Client: What are the starting sequences, and how does the binder sit?

Consultant: The target is a bacterial carrier domain-containing protein: MKEKIVAIIREMAAEYGWSVVSDFSDDTVLLESGLDSLGFAILVARLEEELQYDPFSMMDEPVYPRTLGEFVAVYERYAS

The binder is a nanobody: QVQLVESGGGSVQPGESLRLSCQASGRAGRIISMAWYRQAPGKQRELVARIEIFGGISYGDSAWGRFTISRDNTRNTVYLQMTSLNVEDTAVYYCNGEFLIDPRRALSAEYWGRGTQVTVSS

Predicted complex (target, then binder):
């Protein structure tokens, strides 16, 4: 899951000309990674197209991931 | 198009509370951010509070921890809980929202509500 998400981030960065951090780890703070709120909205939309689910629309209580590891965990929780 | 509709404004006495609501209607895309601004007569419009896509919150100086922004994703609604109101809080309060319009083109749009009047007077 993490490798797929990071690959999509890098594809988006190349496609839109965005500068992102060179290394992605579980401790990477999302809003310090080079993507802003618009970029993360696009990422979630792209992940829905790729994965065919959107965990943020499926969750009962809102979860606010701060780090890449937390973001990946959200997607892994709803993977089937 | 997205329409932002504010409600919950009115006249109150100093020390009282109000809860403002802003509902996004129409074919809104994914929320990037939603915010409350206010403008008192003869003053510049100022940020009161903002909430981002992953729940990050920032408050303007005027909020002083008396105001709380929150969001209800199931109703596409953002709230501003205002407590310990004083006469300096008298203003028109505006809802602001940025929404993702086309993820393939990286296009977003910003919308403003018409505002709701809050009046604090003895």
């Amino acid at each position: 899951m993490k490798e797929k998400i990071v690959a999509i981030i890098r594809e988006m960065a190349a496609e839109y000309g965005w500068s992102v951090v060179s290394d992605f780890s579980d401790d990477t703070v999302l809003l310090e990674s080079g993507l802003d709120s618009l970029g993360f909205a696009i990422l979630v939309a792209r992940l829905e197209e790729e994965l065919q689910y959107d965990p943020f629309s499926m969750m009962d209580e809102p979860v606010y991931p701060r780090t890449l590891g937390e973001f990946v965990a959200v997607y892994e929780r709803y993977a089937s | 198009q997205v329409q932002l509709v504010e409600s919950g404004g009115g006249s109150v006495q100093p020390g009282e509370s109000l809860r403002l609501s802003c509902q996004a209607s129409g074919r809104a895309g994914r929320i990037i951010s939603m915010a409350w601004y206010r403008q008192a007569p003869g003053k510049q419009r100022e940020l009161v509070a903002r909430i981002e896509i992953f729940g990050g919150i920032s408050y303007g100086d005027s909020a002083w921890g008396r105001f709380t922004i929150s969001r209800d994703n199931t109703r596409n609604t953002v709230y501003l809980q205002m407590t310990s109101l004083n006469v300096e809080d008298t203003a028109v309060y505006y809802c602001n929202g940025e929404f993702l319009i086309d993820p393939r083109r990286a296009l977003s749009a910003e919308y403003w509500g018409r505002g709701t009047q809050v009046t604090v007077s003895s």

Numbering runs sequentially along each chain, not by an antibody scheme. All structures and binding effects here are computational predictions rather than laboratory measurements.

The binder's loops gather around the target helix running from S37 to E49. In CDR1, R30 forms salt bridges with target E48 and D54, and I32 rests against S37 and L38. In CDR2, E52 hydrogen-bonds to target S37, I53 covers S37, F40 and A41, and F54 nestles among L30, F40, F56 and F71. In CDR3, L100 meets target A41 and I42, while P103 and R104 make backbone hydrogen bonds to Y16. This design is our first reference.

Client: With I32M and A106L, is binding tightened or loosened?

Consultant: Loosened, by the look of the prediction. In the reference, binder I32 lies against target S37 and L38, and A106 against Y16. Both replacements are longer and might crowd these spots, but the mutant has no reliable pose to confirm it.

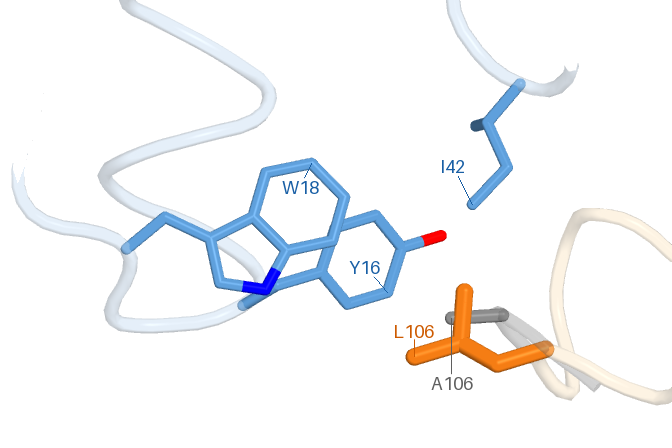
A106L near target Y16, W18 and I42, with the old side chain gray, the new one orange and target residues blue. Dashes in these pictures mark polar contacts in a single prediction; the discussion ignores those that don't recur across predictions.

Client: Could F54N with G55N cost the binder some grip?

Consultant: No, the predicted grip stays about as before. Binder N54 keeps target F40 and meets Y64, but gives up L30, F56 and F71. N55 reaches target P62 and hydrogen-bonds to the V63 backbone, perhaps offsetting the lost hydrophobic contact.

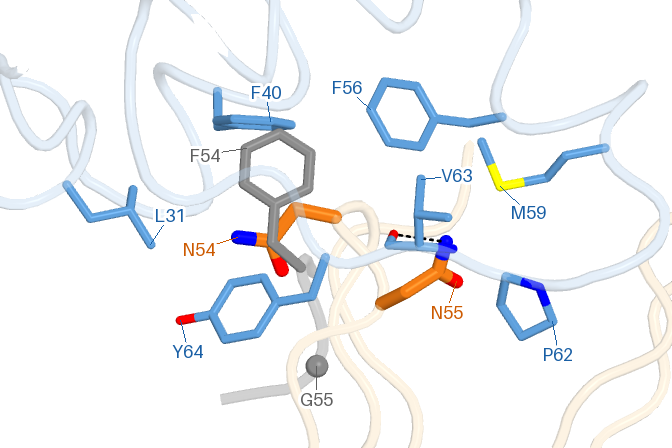
F54N and G55N near target F40, P62, V63 and Y64.

Client: I'm tempted to drop I53K. Would I miss a better binder?

Consultant: No, drop it; predicted binding declines, and no dependable pose emerges. Binder I53 covers target S37, F40 and A41, a largely nonpolar patch where burying a lysine's charge is probably costly.

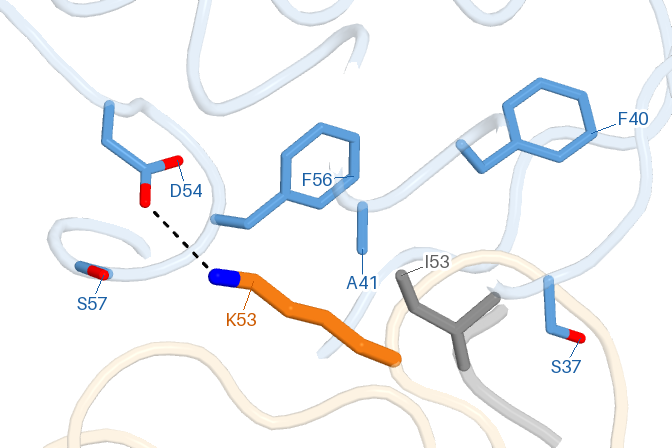
I53K near target S37, F40 and A41.

Client: Do I32L, F54I and L100S tighten or loosen binding?

Consultant: They loosen it greatly in the prediction, leaving the pose uncertain. All three loops change together. Serine would offer target A41 and I42 far less nonpolar surface than binder L100 does, but I can't single it out.

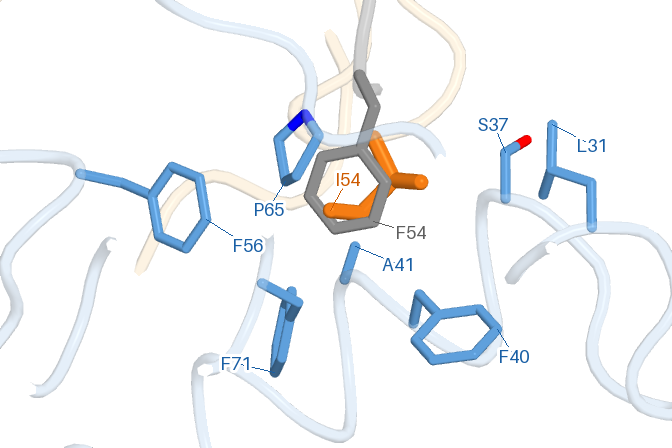
F54I near target F40, F56 and F71.

Client: Might I53F, P103Y and R104P weaken the hold?

Consultant: No, the modelled hold is much the same. Binder F53 trades the isoleucine's contacts for target V44 and F56. Y103 adds contact with target R46 and a hydrogen bond to E49, yet the set brings no net gain. The backbone bonds to target Y16 survive both CDR3 substitutions.

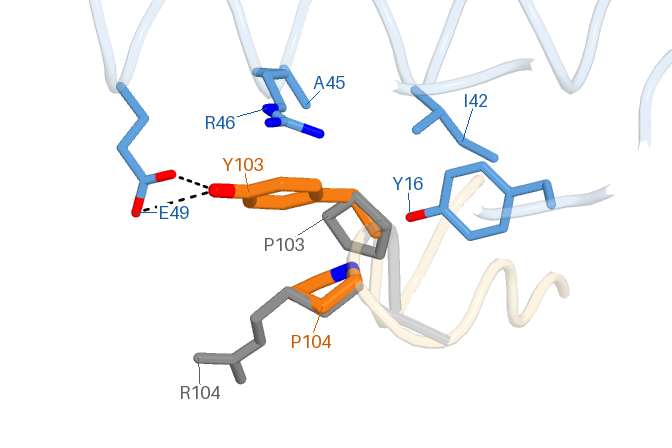
P103Y and R104P near target Y16, R46 and E49.

Client: Would skipping G55A, L100I and S108N mean missing a better binder?

Consultant: No, expected binding falls sharply, with no trustworthy pose. Binder G55 and S108 only graze the target, whereas L100 sits against its A41 and I42. Isoleucine branches closer to the backbone and may fit poorly there, though either companion could contribute.

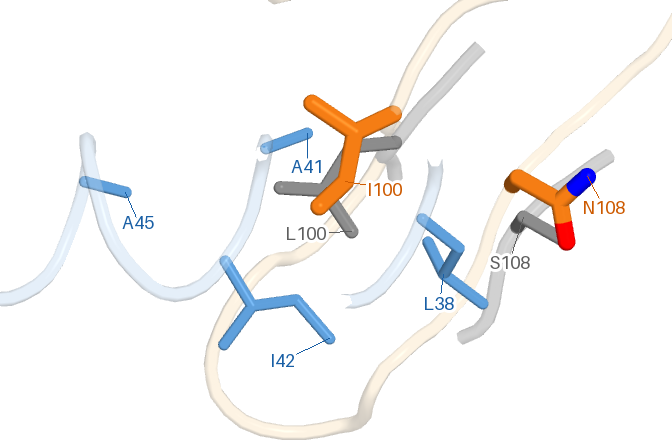
L100I and S108N near target L38, A41 and I42.

Client: With G55V, P103K and R104Y, is binding tighter or looser?

Consultant: Tighter, as modelled, so this mutant becomes the reference. Binder K103 extends along target R46 and E49, while Y104 lies against R46 and hydrogen-bonds to E49. Both keep their backbone bonds to Y16. Long side chains with polar tips plausibly suit this charged end of the helix. V55 only brushes the target, and framework N73 gains a bond to the target's M59 backbone. The credit belongs to the set.

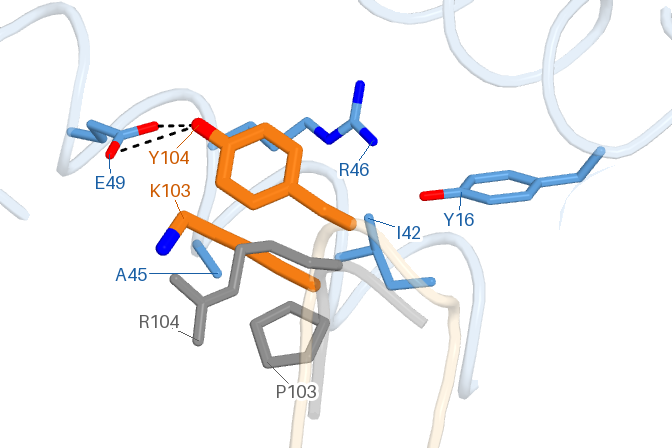
P103K and R104Y near target Y16, R46 and E49.

Client: Could E52Y with L100A cost some grip?

Consultant: Yes, the predicted grip loosens severely, and the pose is unresolved. Alanine probably leaves target A41 and I42 poorly covered, while tyrosine adds bulk where binder E52 just skims target S37. Either could hurt.

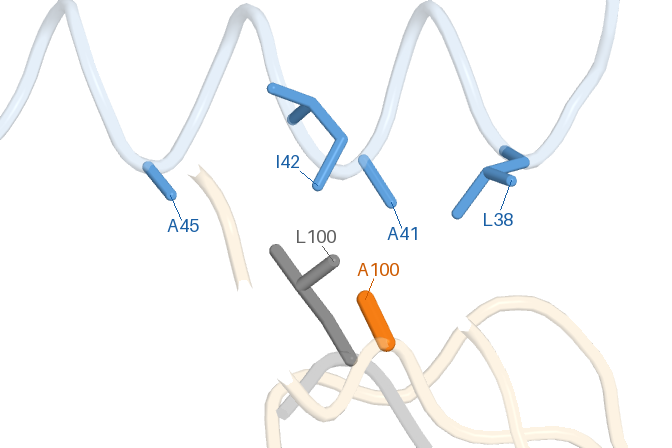
L100A near target L38, A41 and I42.

Client: If I drop R30I with F54L, do I miss a better binder?

Consultant: No, it is predicted to bind about the same. Binder I30 forfeits the salt bridges to target E48 and D54 but covers A41, V44 and A45. L54 settles by target L30, L31 and F40, and binder I51 and E52 gain contacts. Nonpolar packing may make up for the missing charge pairs.

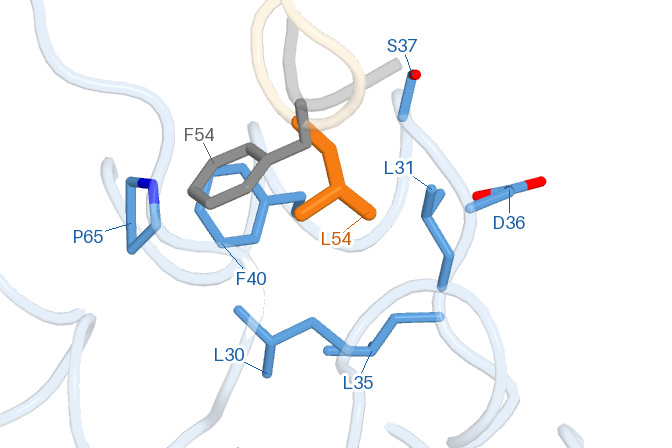
F54L near target L30, L31 and F40.

Client: Is binding tightened or loosened by F54Y, L100A and R105Q?

Consultant: Loosened, the prediction suggests. Binder Y54 keeps target F40 and F56 but loses L30, P65 and F71, perhaps because its hydroxyl suits that nonpolar cluster poorly. A100 loses target I42 and hardly reaches A41, and K103 no longer lies along R46 and E49. Q105, like the arginine, only grazes target Y16.

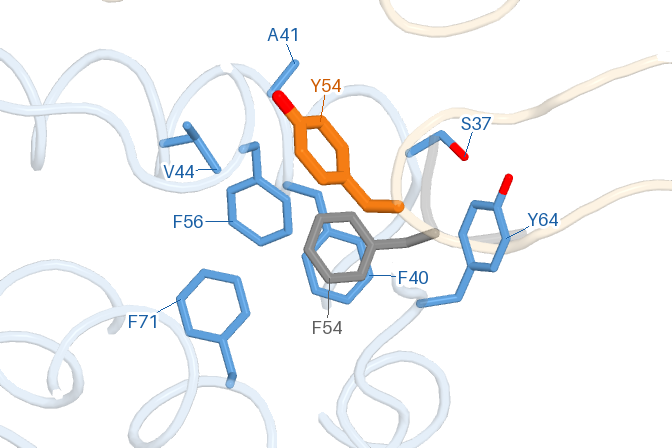
F54Y near target F40, V44, F56 and F71.

Client: Could I53L, F54L and K103P weaken the grip?

Consultant: Yes, the computed grip loosens. Binder L53 loses the backbone bond to target S37, L54 lets go of F56 and F71, and P103 gives up R46 and E49. Since F54L appeared in a neutral mutant, I suspect the other two more.

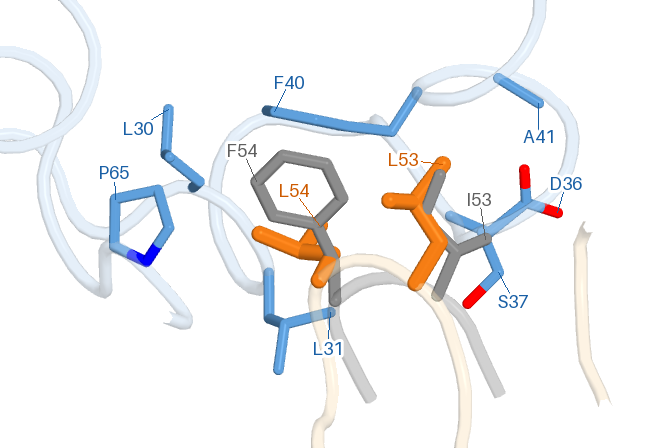
I53L and F54L near target L30, L31, S37 and F40.

Client: I'm inclined to leave out F54S, L100V and A106Y. Would I miss anything?

Consultant: No, predicted binding declines. Binder S54 hydrogen-bonds to target S37 but abandons much of the hydrophobic cluster. V100 still meets target A41 and I42, and Y106 adds W18 and I42 to its Y16 contact. Those additions apparently don't repay the losses.

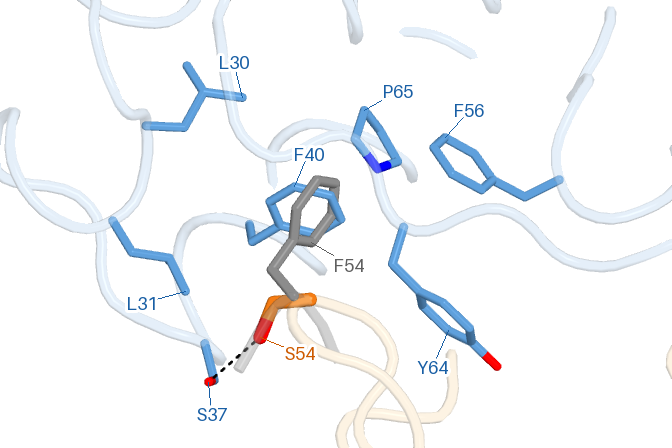
F54S near target L30, S37, F40 and F56.

Client: With I53G and V55Y, does binding tighten or loosen?

Consultant: It loosens in the prediction. Binder Y55 reaches target L31, P65 and R66 and hydrogen-bonds to the L31 backbone. But G53, having no side chain, loses target A41 and only skims S37 and F40, which likely outweighs that gain.

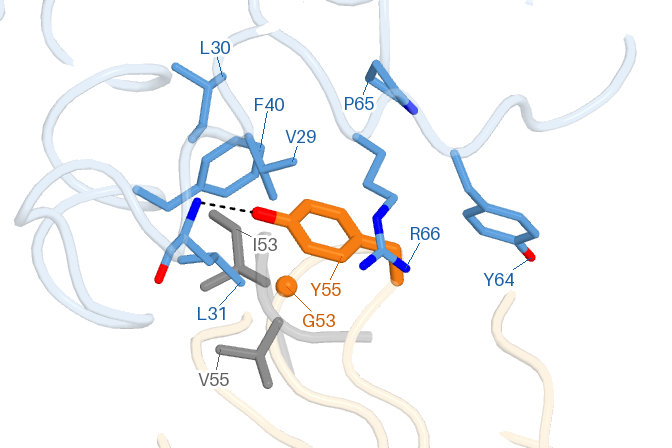
I53G and V55Y near target L31, F40, P65 and R66, with the old binder laid onto the new pose.

Client: Could I31V with F54M cost the binder some hold?

Consultant: No, the predicted hold tightens, and this is the new reference. Binder M54 touches target F40, P65 and F71, a narrower set than phenylalanine did, and E52 settles against S37. Position 31 makes no steady target contact either way. Flexible methionine may fit more comfortably, but the contacts don't clearly explain the gain.

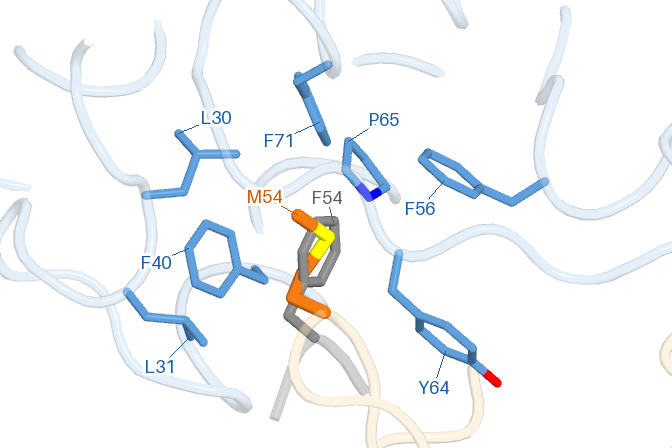
F54M near target F40, P65 and F71.

Client: Would dropping I53K with V55N lose me a better binder?

Consultant: No, modelled binding declines steeply. Binder K53 leaves target S37, F40 and A41 for F56, while M54 loses P65 and F71. N55 still touches target L31. As I53K also hurt alone, the lysine is the likelier cause.

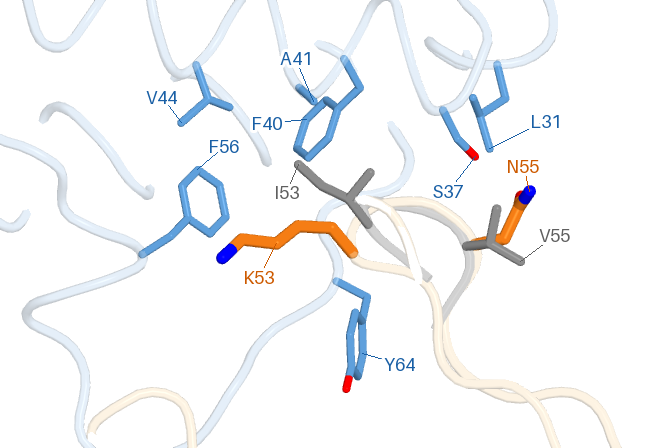
I53K and V55N near target L31, F40, A41 and F56.

Client: With R30K, is binding tightened or loosened?

Consultant: Tightened, going by the prediction, so it becomes the reference. Binder K30 keeps the salt bridges to target E48 and D54 and the contact with V44, while trading A41 for A45. The slimmer lysine may lie better along the helix while still meeting those acids.

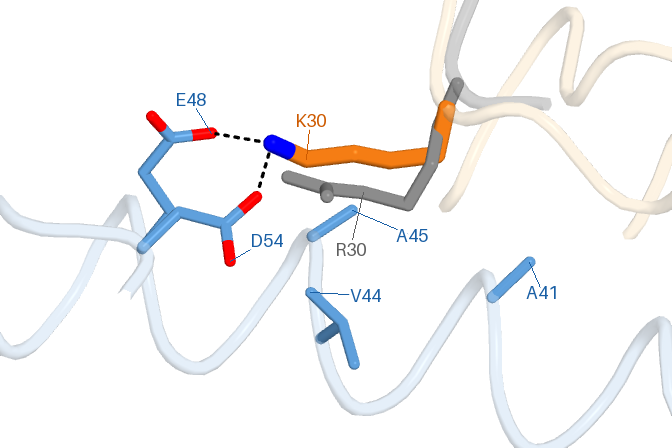
R30K near target V44, A45, E48 and D54.

Client: Could M54L with V55N cost some grip?

Consultant: Yes, the expected grip loosens greatly. Binder L54 exchanges target P65 and F71 for L30 and L31, and E52 loses its packing against S37. N55 stays beside target L31, where a polar amide may suit less well than valine. Both replacement residues appeared in neutral mutants earlier, so context seems to matter.

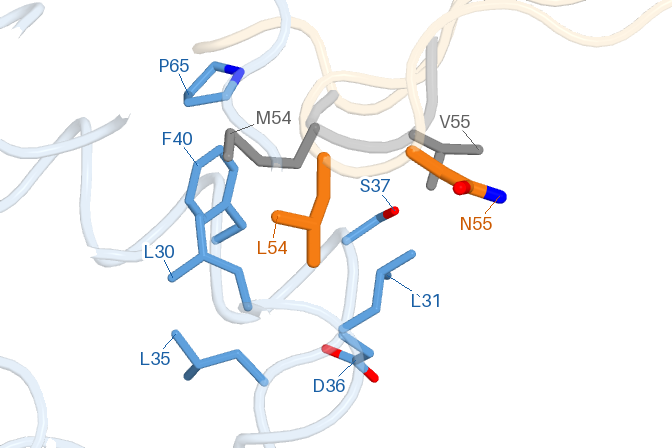
M54L and V55N near target L30, L31, F40 and P65.

Client: Which design comes out best overall?

Consultant: The one carrying R30K, I31V, F54M, G55V, P103K and R104Y: QVQLVESGGGSVQPGESLRLSCQASGRAGKVISMAWYRQAPGKQRELVARIEIMVGISYGDSAWGRFTISRDNTRNTVYLQMTSLNVEDTAVYYCNGEFLIDKYRALSAEYWGRGTQVTVSS

It is predicted to bind far better than the start, although its interface is modelled with only moderate confidence.

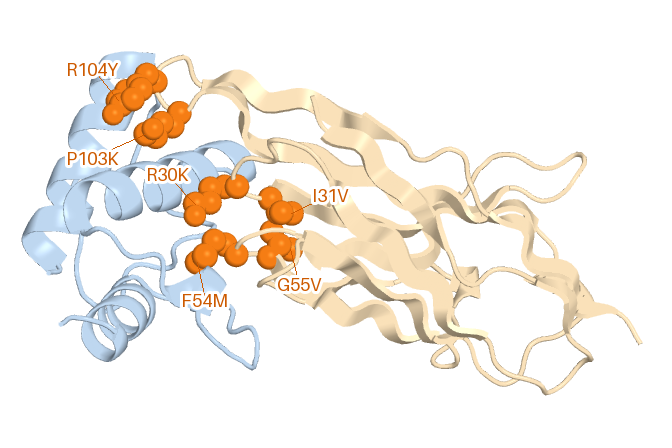
The final complex, with the target pale blue, the binder pale orange and side chains that differ from the start as orange spheres.

Client: So what does this target want from a binder?

Consultant: The predictions favor a hydrophobic center with polar edges. Binder I32, I53 and L100 cover the target helix from S37 to I42. Methionine at binder 54 suits target F40, P65 and F71, with V55 beside L31, though position 54 tolerates other residues in some combinations.

At the edges, they favor lysine at binder 30 for target E48 and D54, and K103 with Y104 for target R46 and E49, with the backbone bonds to Y16 preserved.

They argue against lysine or glycine at binder 53 and against replacing L100. Every mutant that changed L100 fared worse, although none changed it alone.